How does a small protein hold on to a surface where greasy side chains lie among charged ones? This site on UDP-N-acetyl-D-mannosamine dehydrogenase mixes leucine, valine and methionine with acidic and basic residues, and covering a charge costs energy unless something replaces the water around it.

The target sequence is: MLHEIHNLDVCVLGLGAVGLPTALYIKDKGLNVYGYDISEKAVKRASSRGLRASVRWDDIPACDVYVICVSTLLKDDGSPDMDPVFDVCEKISEKMKRSSLVSIESTIVPGTCRKVYNEILNRKGFLVHVPHRYWEGDPVNYGVRQTRVIGGINDASLEKGVHFYGRVLDIPLHMVSEIEVAELCKIAENAYRYVQIAFAEELKMICKALKLDFEEVREACNTKWNIEILEARKGIGGHCLPKDVRYFIHLKPDLAIISRAATKVDEIYRKRIVKGSL

The starting design, a 91-residue minibinder, is: MTIDELIRELDRLEREMDRAFDRPAGEPEYFRLLRDAFRFFRRAVNIYREAKRRYGNPGNRDFRRLRRRYRRLMRHLGRRLNDFLRRLSQQ

Predicted complex (target, then binder):
Amino acid sequence: MLHEIHNLDVCVLGLGAVGLPTALYIKDKGLNVYGYDISEKAVKRASSRGLRASVRWDDIPACDVYVICVSTLLKDDGSPDMDPVFDVCEKISEKMKRSSLVSIESTIVPGTCRKVYNEILNRKGFLVHVPHRYWEGDPVNYGVRQTRVIGGINDASLEKGVHFYGRVLDIPLHMVSEIEVAELCKIAENAYRYVQIAFAEELKMICKALKLDFEEVREACNTKWNIEILEARKGIGGHCLPKDVRYFIHLKPDLAIISRAATKVDEIYRKRIVKGSL
Amino acid sequence: MTIDELIRELDRLEREMDRAFDRPAGEPEYFRLLRDAFRFFRRAVNIYREAKRRYGNPGNRDFRRLRRRYRRLMRHLGRRLNDFLRRLSQQ
Repeated sequence: MLHEIHNLDVCVLGLGAVGLPTALYIKDKGLNVYGYDISEKAVKRASSRGLRASVRWDDIPACDVYVICVSTLLKDDGSPDMDPVFDVCEKISEKMKRSSLVSIESTIVPGTCRKVYNEILNRKGFLVHVPHRYWEGDPVNYGVRQTRVIGGINDASLEKGVHFYGRVLDIPLHMVSEIEVAELCKIAENAYRYVQIAFAEELKMICKALKLDFEEVREACNTKWNIEILEARKGIGGHCLPKDVRYFIHLKPDLAIISRAATKVDEIYRKRIVKGSL
Repeated sequence: MTIDELIRELDRLEREMDRAFDRPAGEPEYFRLLRDAFRFFRRAVNIYREAKRRYGNPGNRDFRRLRRRYRRLMRHLGRRLNDFLRRLSQQ
């Protein structure tokens, strides 16, 4: 009875570093999985892994579940750019069933799901936000199957999302009472991580000025039971952390004092790395 | 309702929740228990929101006590639900 429901058609939109492993995980659960990406390269890579993937939206049937893993961006002025999510939601809206579940796993700013549901999906179907936690560096321990935060646009959506992720995909969940809590938690996690790394960078610069060995100071600090000073490498890179701290700052720039200072620290640190003065 | 009455509602809710999850339940009962779990979740959230609206002033020790009780209940519900879902997924 419930296993017959596992004949769901699932479309994963965005087949990059997060979306491809997500689609493969869903396929491994025995579901009918389709992949969509605008990049021919991403589709070719997904197809080489056995996924049914296409750059053409017309090749994707109407599905029971849509999982959105497209990258979110910054505009030229540094503000959040949700257009990749809006673009795929427009496509989904044209094709989705009235019973379809839409799940946004992409990192988004608070309010995005509400806008999508009301203005793009026209309140059709179900919408949840389940921020991804996939870490490419250790997918065995920090892959698709980690505890995930889930928020629903309404109670029926949350129920559908818990069924899909918890029962069908066997992913442990942490329910939140408002979808905006799920939206904020992801960018807050990454802003916090950014600040932690920026502190390590600042400490390294101070150590250099005092002619002390950073790694020795760091190691000594880390013998304390509640201290873990992170490594300071060549600046805070990657696609997620620099973007997500700026999403966080954008929400309330005047309140995001520590996060703003952390971006300045990283800017100074990077300049010192380039000059060879660290 | 007073803070103490709201806390007693959370206590009653936990007992009701435990009775629901402690009953033998398999695939035939899945959707009923899932619906019950969401009913428990929403009731707990509503109790907390009412308490916060009425008593959420800074420094209110009674509200902080209710908030701690609410957080414990929500963690308990999450654990019970995840354990149930995992058990069925492994069958």

Every structure and effect on binding described here is computed, and none is measured in a laboratory.

The binder lays its second and third helices against a target helix bearing Leu158, Glu159, Val162, His163, Gly166 and Arg167, and a neighboring strand bearing Leu173 and Met175. Each trial alters the running best, initially the starting design.

Would L88M hurt the binder's grip on the target? No, the prediction is that it improves it. On the third helix, Leu88 rests against the target's Arg167. Met88 keeps that contact and adds a backbone hydrogen bond to the same arginine. Elsewhere, binder residues Leu34, Leu85 and Ser89 gain contact with target residues His163, Val162 and Arg167, respectively, so the unbranched side chain may let both helices settle. This variant becomes the running best.

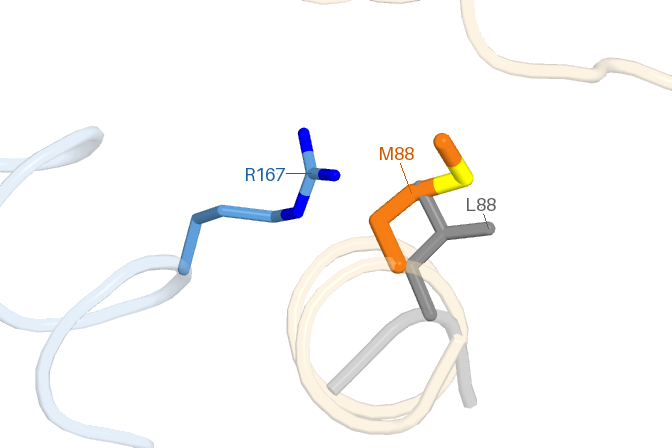
L88M beside target Arg167, with the old side chain gray, the new one orange and the target blue. The close-ups each come from a single predicted structure, whose polar contacts are dashed; the text counts only contacts that most of the models share.

Will the target be bound less tightly after R86L? Yes, less tightly, according to the prediction. Arg86, on the third helix, sits near the like charge of target Arg145. Leucine removes that apparent repulsion but only grazes target Asp170, and the binder's Leu85 loses contact with target Val162. The lost packing may outweigh any electrostatic relief.

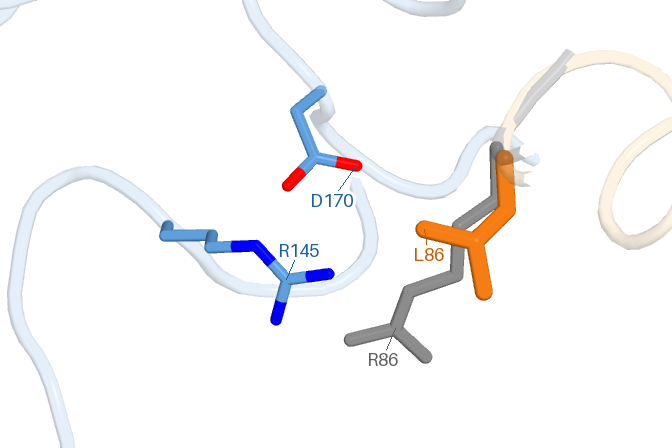
R86L with target Arg145 and Asp170.

What happens to affinity when F41N/L85M is introduced? Predicted affinity falls. Phe41, on the second helix, spreads over the target's Met175, Val176 and Ser177, whereas the small, polar asparagine hardly reaches Met175. Binder Leu34 also loses target His163. Met85 retains the leucine's target partners, Val162, Gly166 and Arg167, which makes the missing ring the likelier cause, although neither replacement is tested alone.

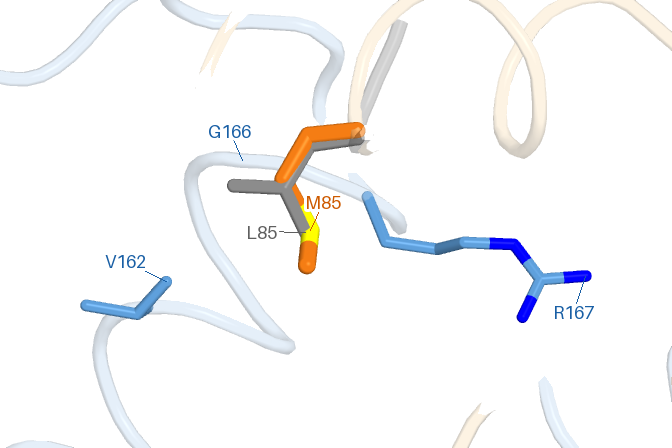
L85M with target Val162, Gly166 and Arg167.

A quick check on R42S/S89P: gain, loss, or wash? A large predicted loss. On the second helix, Arg42 gives up a salt bridge with target Asp155 for serine's hydrogen bond. On the third, Ser89 lies against target Arg167 and Asp170, while proline makes only a backbone hydrogen bond to Arg167. Binder Leu85 also parts from target Val162. Both the lost charge pair and proline's tendency to distort helices could contribute.

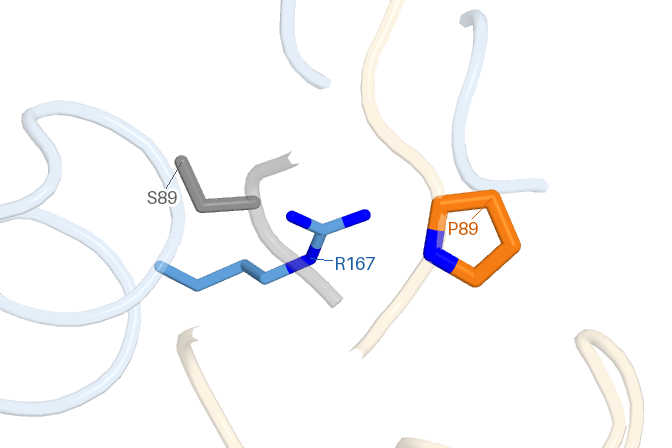
S89P near target Arg167, with the old binder laid onto the new pose.

True or false: compared with the running best, F31Q/N82H changes binding very little? False; modelled binding deteriorates. The second helix's Phe31 leans on target His163, whereas glutamine merely brushes Glu159. The third helix's Asn82 touches target Pro172 and hydrogen-bonds to the backbone of Leu173, and histidine keeps only the proline contact. Binder Leu34 loses His163 too. Either the lost packing or the lost bond could be responsible.

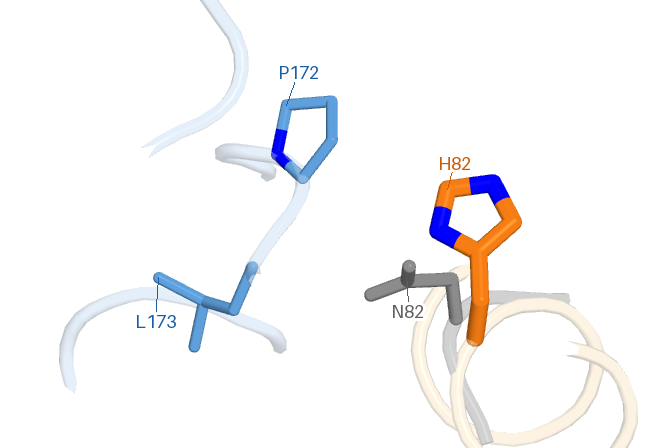
N82H with target Pro172 and Leu173.

Does E27Y reduce the binder's affinity? Yes, computed affinity decreases. Glu27, early in the second helix, touches target Leu2 and forms a salt bridge with Arg167. Tyrosine trades both for contact with target Met1, and binder Leu85 slips off target Val162. A neutral ring seems a poor substitute for a carboxylate facing an arginine.

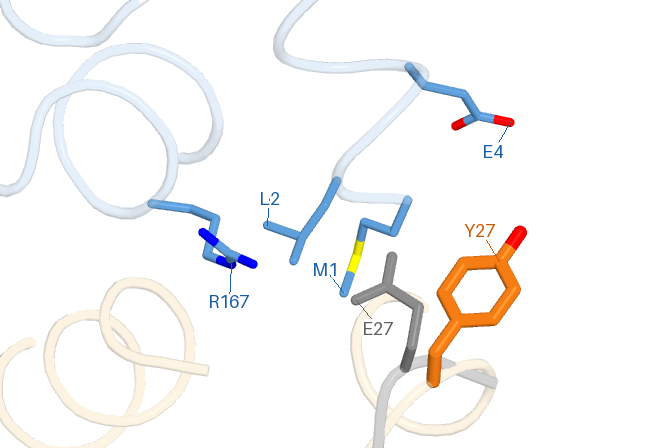
E27Y with target Met1, Leu2, Glu4 and Arg167.

Would P28A/M88F loosen the binder's grip? No, it is expected to tighten it. Position 28, on the second helix, has no stable target contact as proline or alanine. Phe88 keeps methionine's packing and backbone hydrogen bond with target Arg167, while binder Leu85 loses its contact there. These contacts do not explain the gain. A flat ring can suit arginine, and alanine favors a helix, but the credit cannot be divided. Both replacements join the running best.

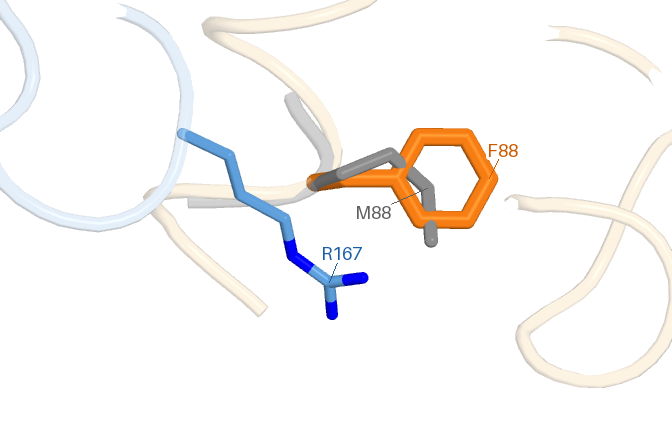
M88F beside target Arg167.

Will the target be held less tightly after F38M? No, far more tightly in the prediction. Midway along the second helix, Phe38 covers the target's Leu158, Glu159, Val162 and Met175. Methionine meets the same residues, and the binder's Leu81 now reaches Val162 as well. A flexible chain plausibly fits this largely nonpolar patch better than a rigid ring, leaving room for the third helix. F38M is carried forward.

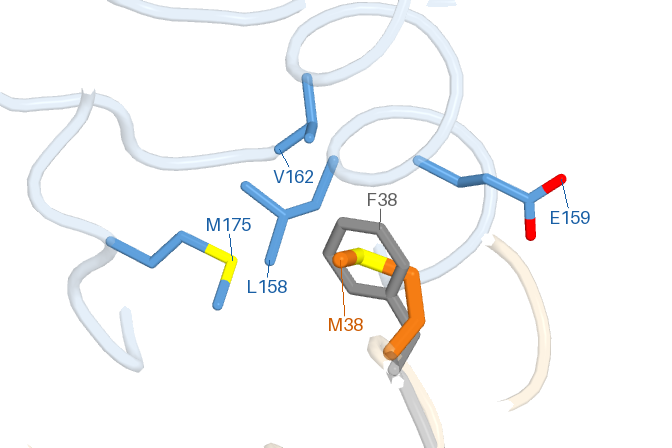
F38M with target Leu158, Glu159, Val162 and Met175.

What happens to affinity with R86K/S89R? It is predicted to fall. Lys86 has no lasting target contact, whereas Arg86 lies near target Arg145. Arg89 turns serine's hydrogen bond with target Asp170 into a salt bridge, but loses contact with target Arg167 and brings its own positive charge near Arg145. Binder Leu85 regains Arg167. Repulsion may offset the new bridge, though the lysine could also matter.

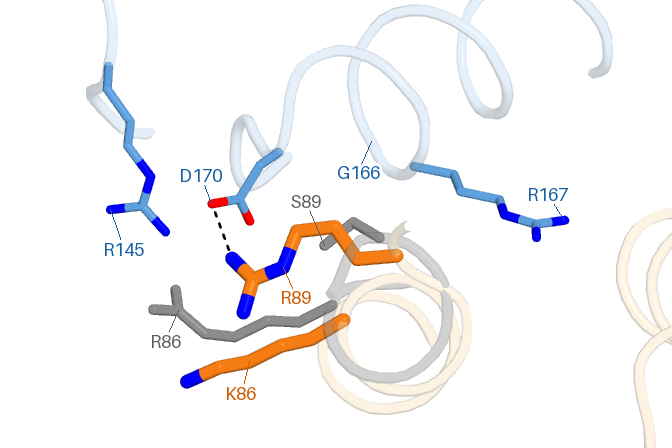
R86K/S89R with target Arg145, Gly166, Arg167 and Asp170.

Is L34Y a gain, a loss, or a wash? A loss in computed binding, and a large one. Leu34, on the second helix, sits against target Glu159 and His163. Tyrosine keeps both, hydrogen-bonds to their backbone and reaches Val162. Around it, the interface shifts. Binder Arg42 gains packing with target Asp155 and a salt bridge with Glu159, and binder Leu85 regains Arg167, but binder Glu27, Arg35 and Phe41 lose packing against target Met1, Glu159 and Val176, respectively. The contacts offer no clear explanation; perhaps the bulky ring displaces its neighbors.

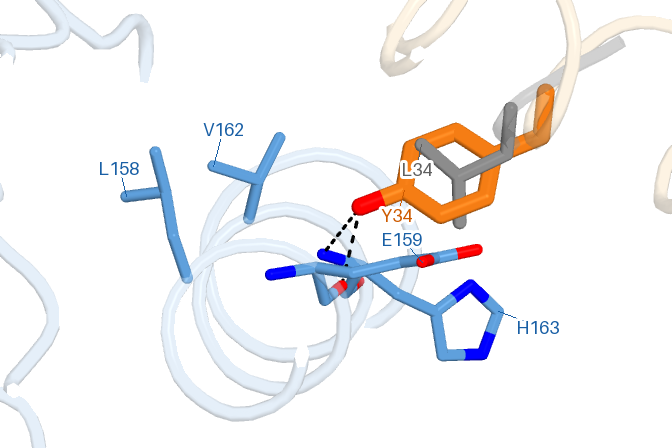
L34Y with target Leu158, Glu159, Val162 and His163.

True or false: L85D/R86D leaves binding much as it is in the running best? False; predicted binding deteriorates sharply. Leu85 covers target Val162 and Gly166, with Arg86 near target Arg145. The variant cannot be placed reliably on the target, so its contacts are unknown. Burying a charge against valine is probably costly, and adjacent aspartates may also destabilize the third helix.

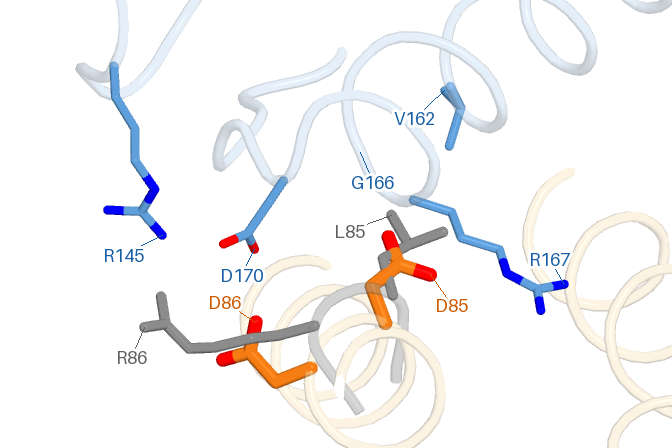
L85D/R86D laid onto the earlier design's pose, with target Arg145, Val162, Gly166, Arg167 and Asp170.

Does R35F/R86M reduce affinity for the target? Yes, modelled affinity drops. The second helix's Arg35 lies along target Glu159 and forms a salt bridge with it, while phenylalanine scarcely meets it. Met86 only skims target Arg145 and Asp170, and binder Glu27 loses target Met1. The broken bridge is a reasonable suspect, but replacing Arg86 may cost something too.

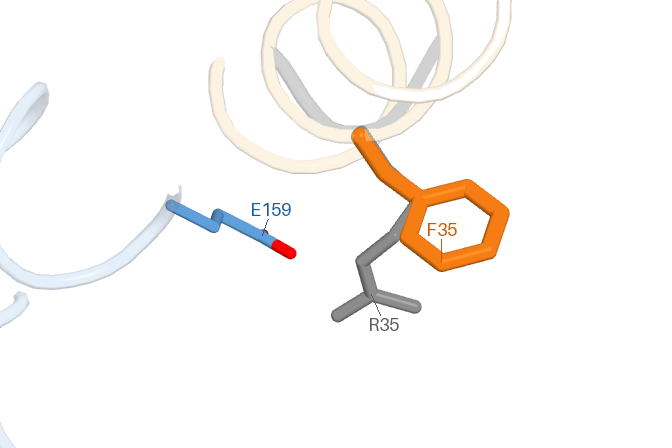
R35F beside target Glu159.

Would L85E/Q91K hurt the binder's hold? Yes, it is predicted to weaken binding greatly. Glu85 still covers target Val162 and Gly166, and adds packing with Arg167 and a hydrogen bond to its backbone. At the binder's tail, Gln91 faintly touches target Leu2 and Arg167, and lysine makes no steady contact. Binder Phe31 and Leu34 gain target Met1 and Val162, respectively. The added contacts may fail to pay for stripping water from a carboxylate, though Q91K cannot be excluded.

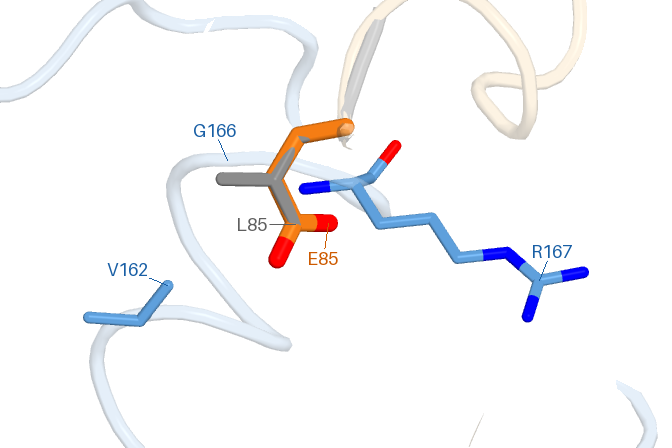
L85E with target Val162, Gly166 and Arg167.

Will the target be bound less tightly after L85S? Yes, weaker binding is expected. Serine keeps target Gly166 but loses Val162, and the binder's Leu34 picking up that valine evidently does not compensate. This lone replacement suggests that position 85 needs nonpolar bulk.

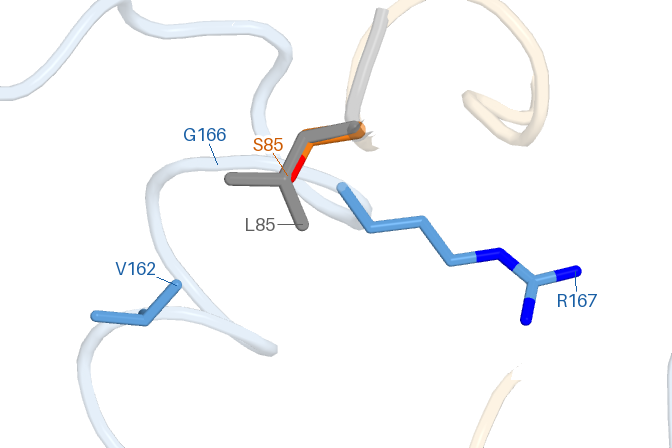
L85S with target Val162, Gly166 and Arg167.

The best design overall therefore carries P28A/F38M/L88F relative to the start. It is predicted to bind far better, and its interface is modelled with confidence.

Its sequence is: MTIDELIRELDRLEREMDRAFDRPAGEAEYFRLLRDAMRFFRRAVNIYREAKRRYGNPGNRDFRRLRRRYRRLMRHLGRRLNDFLRRFSQQ

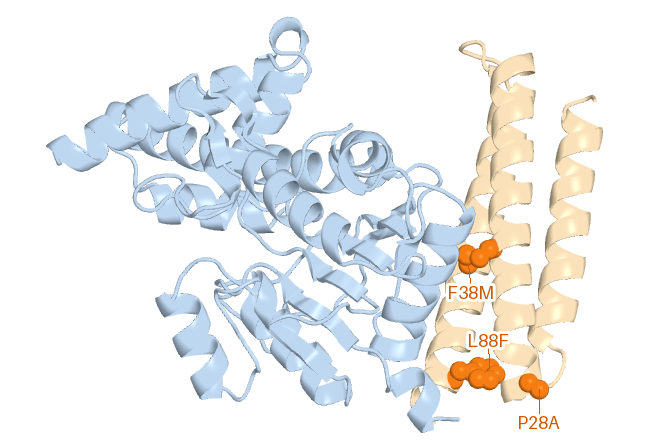
The final complex, with the target pale blue, the binder pale orange and the side chains of P28A/F38M/L88F as orange spheres.

So what does this target want from a binder? The predictions favor a nonpolar center: flexible methionine at binder position 38 over target Leu158, Val162 and Met175, flanked by the binder's Leu34, Leu81 and Leu85. They favor aromatic rings at binder positions 31, 41 and 88, facing target His163, Met175 and Arg167, respectively, although each ring is tested only alongside another replacement.

Around that center, they favor keeping the salt bridges from binder Glu27, Arg35 and Arg42 to target Arg167, Glu159 and Asp155, along with Asn82's hydrogen bond to the target strand; of these, only Glu27 is tested alone. Binder Arg86 is best retained despite its like-charged neighbor. The predictions argue against tyrosine at binder position 34, small polar or acidic residues at 85 and, less certainly, proline or arginine at 89, even when such a replacement brings a new hydrogen bond or salt bridge.